A binder for the archaeal nascent polypeptide-associated complex protein faces a largely helical site where charged, polar and hydrophobic side chains sit close together. Covering such a surface displaces water, which is favorable over hydrocarbon but costly for any polar group left without a partner.

The target sequence is: MMPGIDPKKMQALMKQMGIKQEEIDAIRVIIEKEDENIVIENPSVIKVNMSGSESWQITGDSKIEEKGISTEDISIVMEKTGVSEGEARKALEDSKGDLSEAIMGLSEE

The starting binder is an antibody Fv: VH: QVQLVQSGAEVKKPGASVKVSCKAFGYTFTSHRIHWVRQAPGQGLEWVGWINPKNGGTNYAQKFQGRVTMTRDTSISTAYMELSRLRSDDTAVYYCAREYKPFGALDIWGQGTMVTVSS VL: DIQMTQSPSSVSASVGDRVTIACRASESIYFFLNWYQQRPGKAPQLLIYAANRLQSGVPSRFSGSGSGTDFTLTINSLQPEDFATYYCQQSLKLPLTFGGGTKLEIK

Predicted structure:
Amino acid sequence: MMPGIDPKKMQALMKQMGIKQEEIDAIRVIIEKEDENIVIENPSVIKVNMSGSESWQITGDSKIEEKGISTEDISIVMEKTGVSEGEARKALEDSKGDLSEAIMGLSEE
Amino acid sequence: QVQLVQSGAEVKKPGASVKVSCKAFGYTFTSHRIHWVRQAPGQGLEWVGWINPKNGGTNYAQKFQGRVTMTRDTSISTAYMELSRLRSDDTAVYYCAREYKPFGALDIWGQGTMVTVSS
Amino acid sequence: DIQMTQSPSSVSASVGDRVTIACRASESIYFFLNWYQQRPGKAPQLLIYAANRLQSGVPSRFSGSGSGTDFTLTINSLQPEDFATYYCQQSLKLPLTFGGGTKLEIK
């Protein structure tokens, strides 16, 4: 940041350069990966448009969550296979949240 | 080979009862639910209910509640469906079918039993 | 009860054609959707279970797709033995319910 530039002048320079910023009021951001999700609760999200090219700046504390495992899916596995909640959860984790594969795995011949 | 063999065709008068049998071959009878599905002439498939042969537990479609009874005899690997107070619109082919259990698909079907109700 | 709506109710096609049959559930049934073939005068036979899994012995020209409420049975390169009535059936909740059927006829 250059010494002596006030914030209003900096905003005017960015606007002249075609840089547009918009704060997005978001509750959370989810970055979905193949094996897991990165979840940022109460993030700061700024949408940046530079001459028609969009980017997003995201800041906040992140955590890793296992992908796609809901209490409803666990309940369905328990109902259809008769296994315990822990067994149902493990089967879903082993199948990366794929409900059909979890049920197939618990129903081995 | 796995199969379900049903009793022969029945002709009944309104108000009578019918009992259809379904004998299982080639698999452990008590490890799969048996469903009953009917099909009126020229019409689609209608679920009647199921029985769990291991414990005798049943579930009936509401339409048949109070008129249908499903039983089994595990010593001869046979399921039964009895439908009482018959009326003409009960005329149908009645199928038994084995459940492929986690998905509720009906993977083996009996040949069907025609039940005709006429005055 | 979960209502199952099949379309079309009938279709005329020629040997070698591709046919698609649609099935819609009145609420989400996830993948708990099964397909049956019924030839005239015969009991139904399981074709596909869990939306897209082929039953043992079923030709690979049959395939299923969809999840939630909208499902499709596809028959690629129709054969003479494929002219039959097809039913979908949901197995998420009791009572089990079937679609109204789709009759596939020779054009």
């Amino acid at each position: 940041m250059m010494p002596g530039i006030d914030p209003k002048k900096m905003q005017a320079l960015m606007k002249q350069m075609g840089i547009k910023q918009e704060e997005i009021d978001a509750i959370r951001v989810i970055i979905e990966k193949e094996d897991e999700n990165i979840v940022i609760e109460n993030p700061s999200v700024i949408k940046v448009n530079m001459s028609g090219s969009e980017s997003w700046q995201i800041t906040g504390d992140s955590k890793i969550e296992e992908k796609g495992i809901s209490t409803e899916d666990i309940s369905i596995v328990m109902e259809k296979t008769g296994v315990s909640e822990g067994e149902a959860r493990k089967a879903l984790e082993d199948s990366k949240g794929d409900l059909s594969e979890a049920i197939m795995g618990l129903s081995e011949e | 080979q796995v199969q379900l063999v049903q009793s022969g065709a029945e002709v009944k008068k309104p108000g009578a009862s019918v009992k259809v049998s379904c004998k299982a071959f080639g698999y452990t009878f008590t490890s799969h639910r048996i469903h009953w599905v009917r099909q009126a002439p020229g019409q689609g498939l209608e679920w009647v209910g199921w029985i769990n042969p291991k414990n005798g537990g049943t579930n009936y479609a509401q339409k048949f509640q109070g008129r249908v009874t499903m039983t089994r005899d595990t010593s001869i690997s046979t399921a039964y469906m009895e439908l009482s107070r018959l009326r003409s619109d009960d005329t149908a082919v009645y199928y038994c079918a084995r459940e492929y259990k986690p998905f509720g698909a009906l993977d083996i079907w009996g040949q069907g039993t025609m039940v005709t109700v006429s005055s | 009860d979960i209502q199952m709506t099949q379309s079309p109710s009938s279709v005329s096609a020629s040997v070698g054609d591709r046919v698609t049959i649609a099935c819609r559930a009145s609420e989400s049934i996830y993948f708990f959707l099964n397909w049956y073939q019924q030839r005239p005068g015969k009991a139904p036979q399981l074709l596909i279970y869990a939306a897209n899994r082929l039953q043992s012995g079923v030709p690979s020209r049959f395939s299923g797709s969809g999840s939630g409420t909208d499902f499709t049975l596809t028959i690629n390169s129709l054969q003479p033995e494929d002219f039959a009535t097809y039913y979908c059936q949901q197995s998420l909740k009791l009572p089990l319910t079937f679609g109204g059927g789709t009759k596939l006829e020779i054009k």

All structures and outcomes here are computed rather than measured, and may not reflect real binding. Residues are numbered sequentially along each chain. Each design is made from, and compared with, the best so far, called the incumbent.

## Design 1: heavy-chain P102S+F103Y

With heavy-chain P102S+F103Y in CDR-H3, the binder's hold on the target is predicted to loosen. Both mutations add a hydroxyl, and the first also frees the backbone from proline's ring. Neither this design nor the starting Fv is placed reliably on the target, so contacts cannot explain the result.

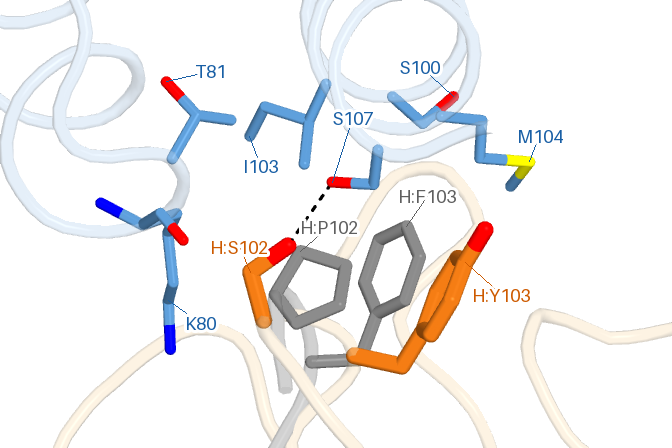
Heavy-chain P102S+F103Y near target Lys80, Ile103 and Met104, with old side chains in gray, new ones in orange and target residues in blue. Only one of the repeated predictions is pictured each time, with dashes for its possible hydrogen bonds; some don't hold up in repeat predictions, and the text doesn't count them.

## Design 2: light-chain F32Y+S91E

Upon light-chain F32Y+S91E, the complex is expected to form less readily. The pair adds a hydroxyl to CDR-L1 and a negative charge to CDR-L3. The binding geometry remains uncertain, and the two effects cannot be separated.

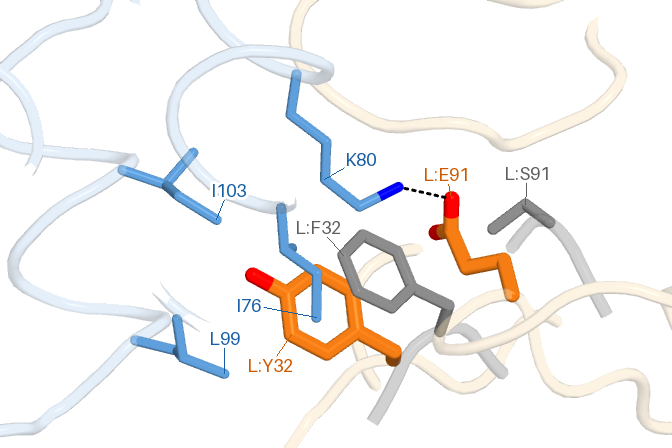
Light-chain F32Y+S91E with target Ile76, Lys80, Leu99 and Ile103.

## Design 3: light-chain F32Y

The light-chain F32Y variant is predicted to be a worse binder than the incumbent. The added hydroxyl is therefore unfavorable on its own. It may be costly to bury, though there are no dependable contacts to confirm this.

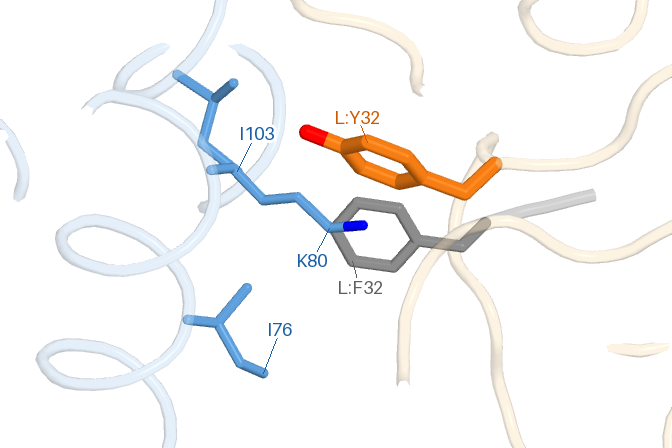
Light-chain F32Y beside target Ile76, Lys80 and Ile103.

## Design 4: light-chain F31V+F32L

When light-chain F31V+F32L is present, the modelled hold on the target loosens. Two CDR-L1 rings become smaller aliphatic groups, which suggests that hydrophobicity alone is not enough at one or both positions. The placement is again unresolved, and the starting Fv remains the incumbent.

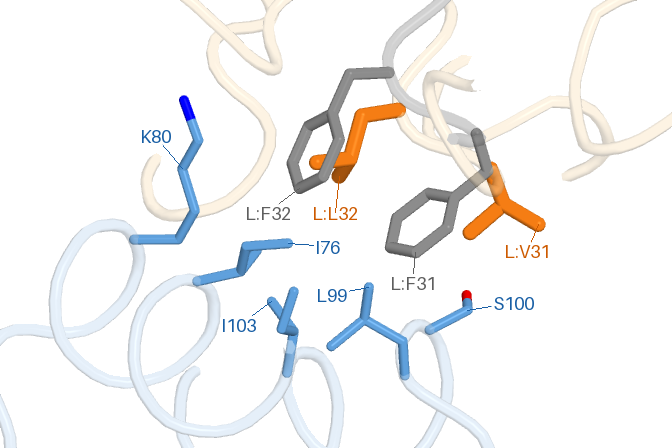
Light-chain F31V+F32L with target Ile76, Lys80, Leu99, Ser100 and Ile103.

## Design 5: heavy-chain P102A

Upon heavy-chain P102A, the complex is predicted to form more readily, and this design becomes the incumbent. The Fv now takes a credible position, with heavy-chain Ala102 resting against target Lys80. Removing proline may let CDR-H3 adopt a better-fitting shape. Design 1 also removes it, but its serine or the accompanying tyrosine may cancel the benefit.

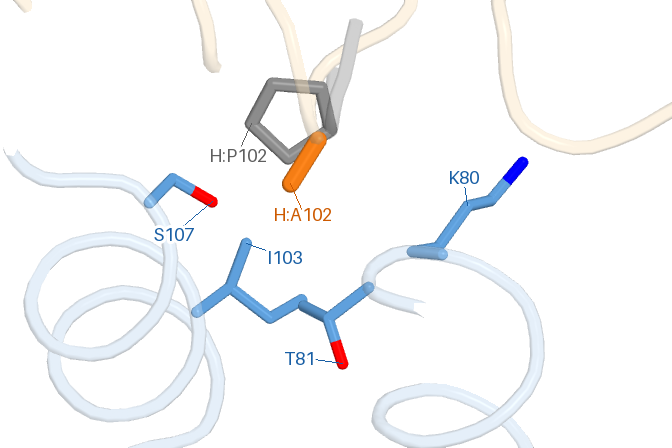
Heavy-chain P102A near target Lys80, Thr81, Ile103 and Ser107.

## Design 6: heavy-chain Y100L + light-chain R53Y

The variant with heavy-chain Y100L + light-chain R53Y is computed to bind worse than the incumbent. Beforehand, heavy-chain Tyr100 only grazes target Met104, while light-chain Arg53 in CDR-L2 hydrogen-bonds to target Ser100, forms a salt bridge with Glu101 and lies against Met104. Afterwards the Fv has no trustworthy placement. Losing either the heavy-chain ring or the light-chain charge could be responsible.

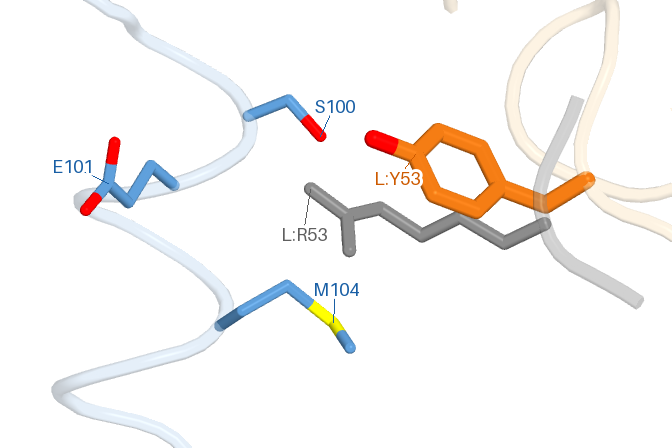
Light-chain R53Y with target Ser100, Glu101 and Met104.

## Design 7: light-chain Y30R

Provided light-chain Y30R is present, the binder's hold is expected to tighten greatly, and the mutation is carried forward. The old CDR-L1 tyrosine hydrogen-bonds to target Glu72 and leans on Glu72 and Ile76. Arginine instead forms salt bridges with target Glu72 and Asp73, so charge complementarity is the likely gain. Elsewhere, heavy-chain Lys101 meets target Met104, light-chain Phe32 reaches target Leu99, and light-chain Tyr49 leaves target Met104.

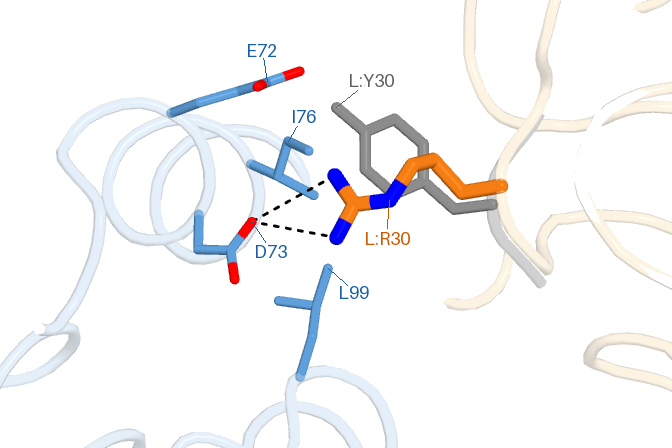
Light-chain Y30R beside target Glu72, Asp73, Ile76 and Leu99.

## Design 8: heavy-chain S31Y + light-chain F32R

Upon heavy-chain S31Y + light-chain F32R, the complex is predicted to form far less readily. In the incumbent, heavy-chain Ser31 in CDR-H1 just brushes target Glu109, whereas light-chain Phe32 nestles among target Ile76, Lys80, Leu99 and Ile103. The variant cannot be positioned reliably. A positive charge in that hydrophobic patch, next to a lysine, is a plausible cause, although the new tyrosine may contribute.

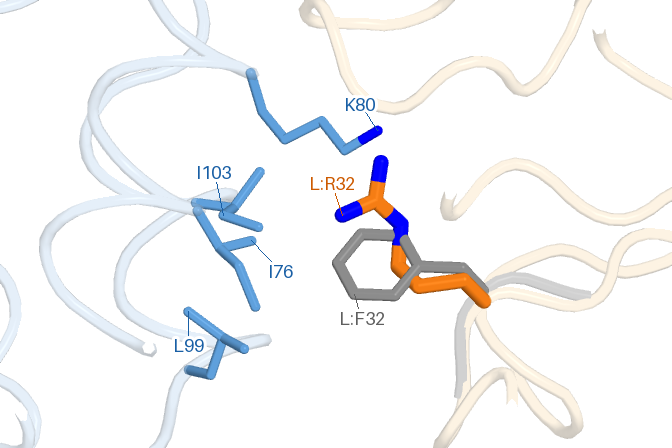
Light-chain F32R laid onto the earlier design's pose, with target Ile76, Lys80, Leu99 and Ile103.

## Design 9: light-chain L96Y

The light-chain L96Y variant is modelled as about as good a binder as the incumbent, and is not kept. Leucine at this CDR-L3 position has no persistent target contact, while tyrosine hydrogen-bonds to target Lys80. The new bond may only repay the cost of taking both groups out of water.

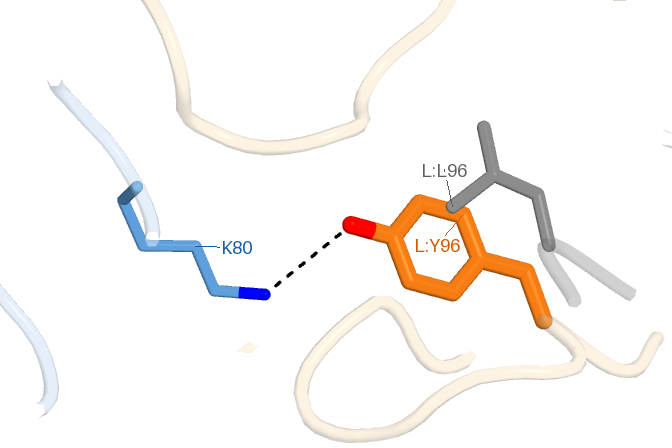
Light-chain L96Y with target Lys80.

## Design 10: light-chain L92Y

With light-chain L92Y, the predicted hold stays about the same, and the incumbent stands. Both residues hydrogen-bond to target Lys80 through the CDR-L3 backbone, which probably explains the tolerance. Light-chain Phe32 loses its contact with target Leu99 at no evident net cost.

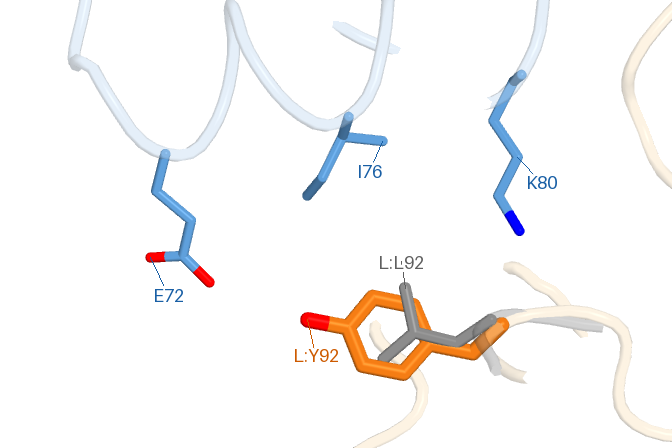
Light-chain L92Y near target Glu72, Ile76 and Lys80.

## Design 11: heavy-chain F103L + light-chain R53K

Upon heavy-chain F103L + light-chain R53K, the complex is expected to form more readily, and both mutations join the incumbent. Leucine keeps phenylalanine's packing against target Ile103 and Met104 but not Ser100. Lysine gives up arginine's hydrogen bond to target Ser100 and salt bridge with Glu101, and only skims Ser100. Heavy-chain Ala102 also parts from target Lys80 and Thr81. These losses do not explain the improvement, and neither mutation can be credited alone.

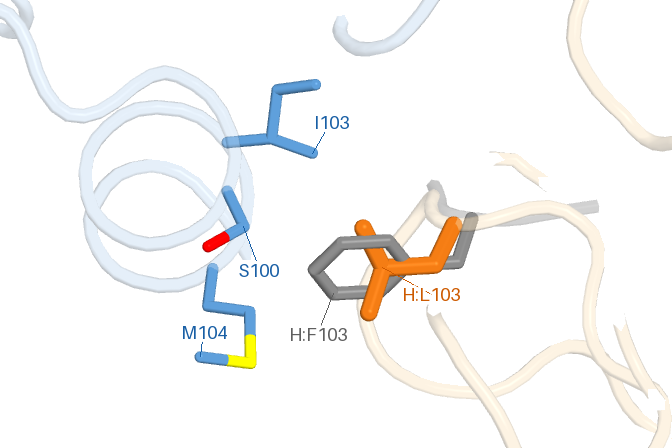
Heavy-chain F103L with target Ser100, Ile103 and Met104.

## Design 12: light-chain L92S+K93Q

The light-chain L92S+K93Q variant is predicted to bind worse than the incumbent, in which light-chain Leu92 now also contacts target Ile76. Serine keeps the backbone bond to target Lys80 but loses that packing, while light-chain Arg30 picks up contact with Ile76. Light-chain residue 93 hardly reaches target Lys80 in either form. Lost hydrophobic cover is a reasonable explanation, but the charge change cannot be excluded.

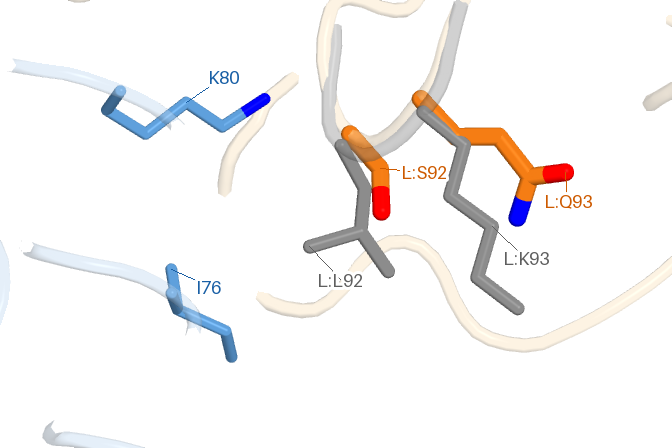
Light-chain L92S+K93Q beside target Ile76 and Lys80.

## Design 13: heavy-chain L103S

When heavy-chain L103S is present, the computed hold loosens sharply. Serine still touches target Met104 but, unlike leucine, misses Ile103. Heavy-chain Ala102 gains contact with target Thr81 and light-chain Tyr49 with target Met104, while light-chain Arg30 loses its salt bridge to target Glu72. A small polar residue probably leaves the hydrophobic patch underfilled and lets the interface shift.

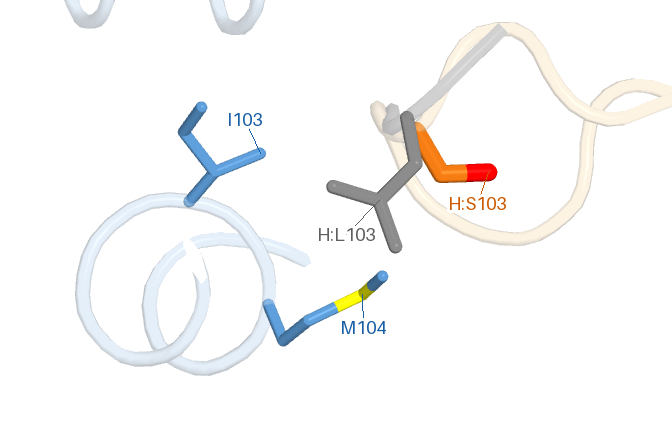
Heavy-chain L103S with target Ile103 and Met104.

## Design 14: light-chain R30H

Upon light-chain R30H, the complex is predicted to form much less readily. The salt bridges to target Glu72 and Asp73 give way to a hydrogen bond with Glu72 and packing against Ile76, much as with the original tyrosine. Histidine is shorter than arginine and mostly neutral, supporting the inference that this position needs positive charge with reach.

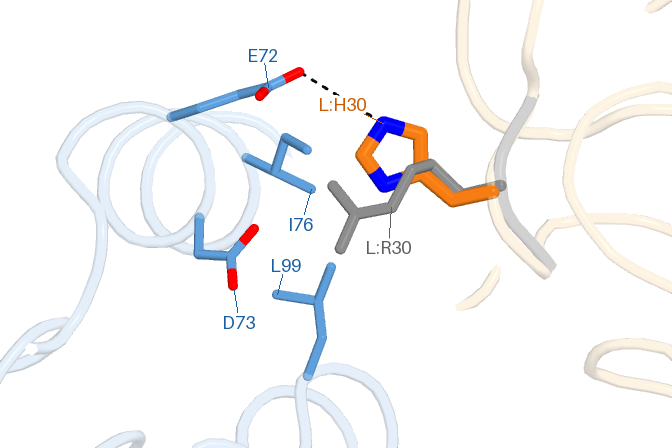
Light-chain R30H near target Glu72, Asp73, Ile76 and Leu99.

## Design 15: heavy-chain Y100V

The heavy-chain Y100V variant is expected to be a far worse binder than the incumbent. Tyrosine makes only glancing contact with target Met104, and valine makes no lasting contact. Yet heavy-chain Ser31 loses a hydrogen bond to target Glu108 and light-chain Arg30 its bridge to target Glu72, while heavy-chain Ala102 regains target Lys80. The tyrosine may brace CDR-H3, which would also fit the result with leucine in design 6.

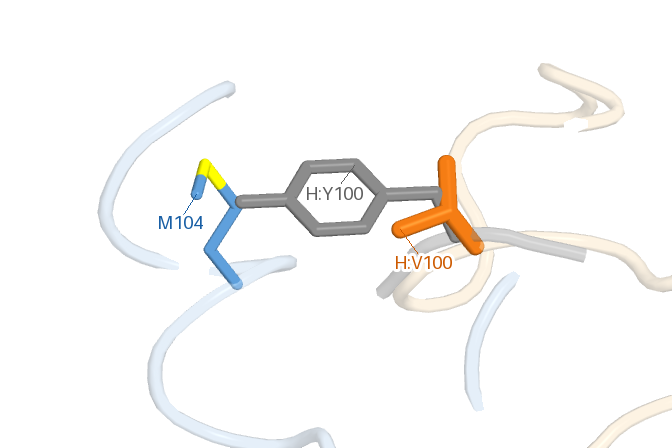
Heavy-chain Y100V with target Met104.

## What the target wants

The best design overall is design 11, carrying heavy-chain P102A+F103L and light-chain Y30R+R53K. It is predicted to bind far better than the starting Fv, with moderate confidence in the modelled interface.

Its sequence is: VH: QVQLVQSGAEVKKPGASVKVSCKAFGYTFTSHRIHWVRQAPGQGLEWVGWINPKNGGTNYAQKFQGRVTMTRDTSISTAYMELSRLRSDDTAVYYCAREYKALGALDIWGQGTMVTVSS VL: DIQMTQSPSSVSASVGDRVTIACRASESIRFFLNWYQQRPGKAPQLLIYAANKLQSGVPSRFSGSGSGTDFTLTINSLQPEDFATYYCQQSLKLPLTFGGGTKLEIK

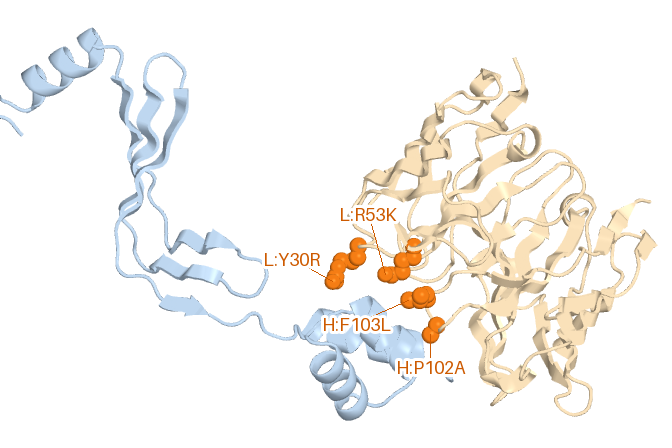
The whole final complex, with the target in pale blue, the binder in pale orange and side chains that differ from the start as orange spheres.

The predictions favor arginine at light-chain position 30, facing target Glu72 and Asp73, with hydrophobic side chains alongside. Light-chain Phe31 covers target Leu99 and Ser100, and light-chain Phe32 covers target Ile76, Lys80, Leu99 and Ile103. Leucine suits heavy-chain position 103, against target Ile103 and Met104, and light-chain position 92, against target Ile76. Within CDR-H3, alanine is favored over proline at 102, and tyrosine over valine at 100, probably for loop shape.

Polar contacts complete the modelled interface. Target Lys80 hydrogen-bonds to the backbones of light-chain Ser91 and Leu92, and through its own backbone to heavy-chain Arg33. Heavy-chain Ser31 bonds to target Glu108, while heavy-chain Lys101 lies along target Met104 and Ser107 and makes a backbone bond to the latter. No design isolates the value of these contacts.

The predictions disfavor tyrosine or histidine opposite the acidic pair, added polarity at light-chain position 32, and serine at heavy-chain position 103. They also caution against assuming that an extra hydrogen bond will help, or that a residue with little target contact is free to change.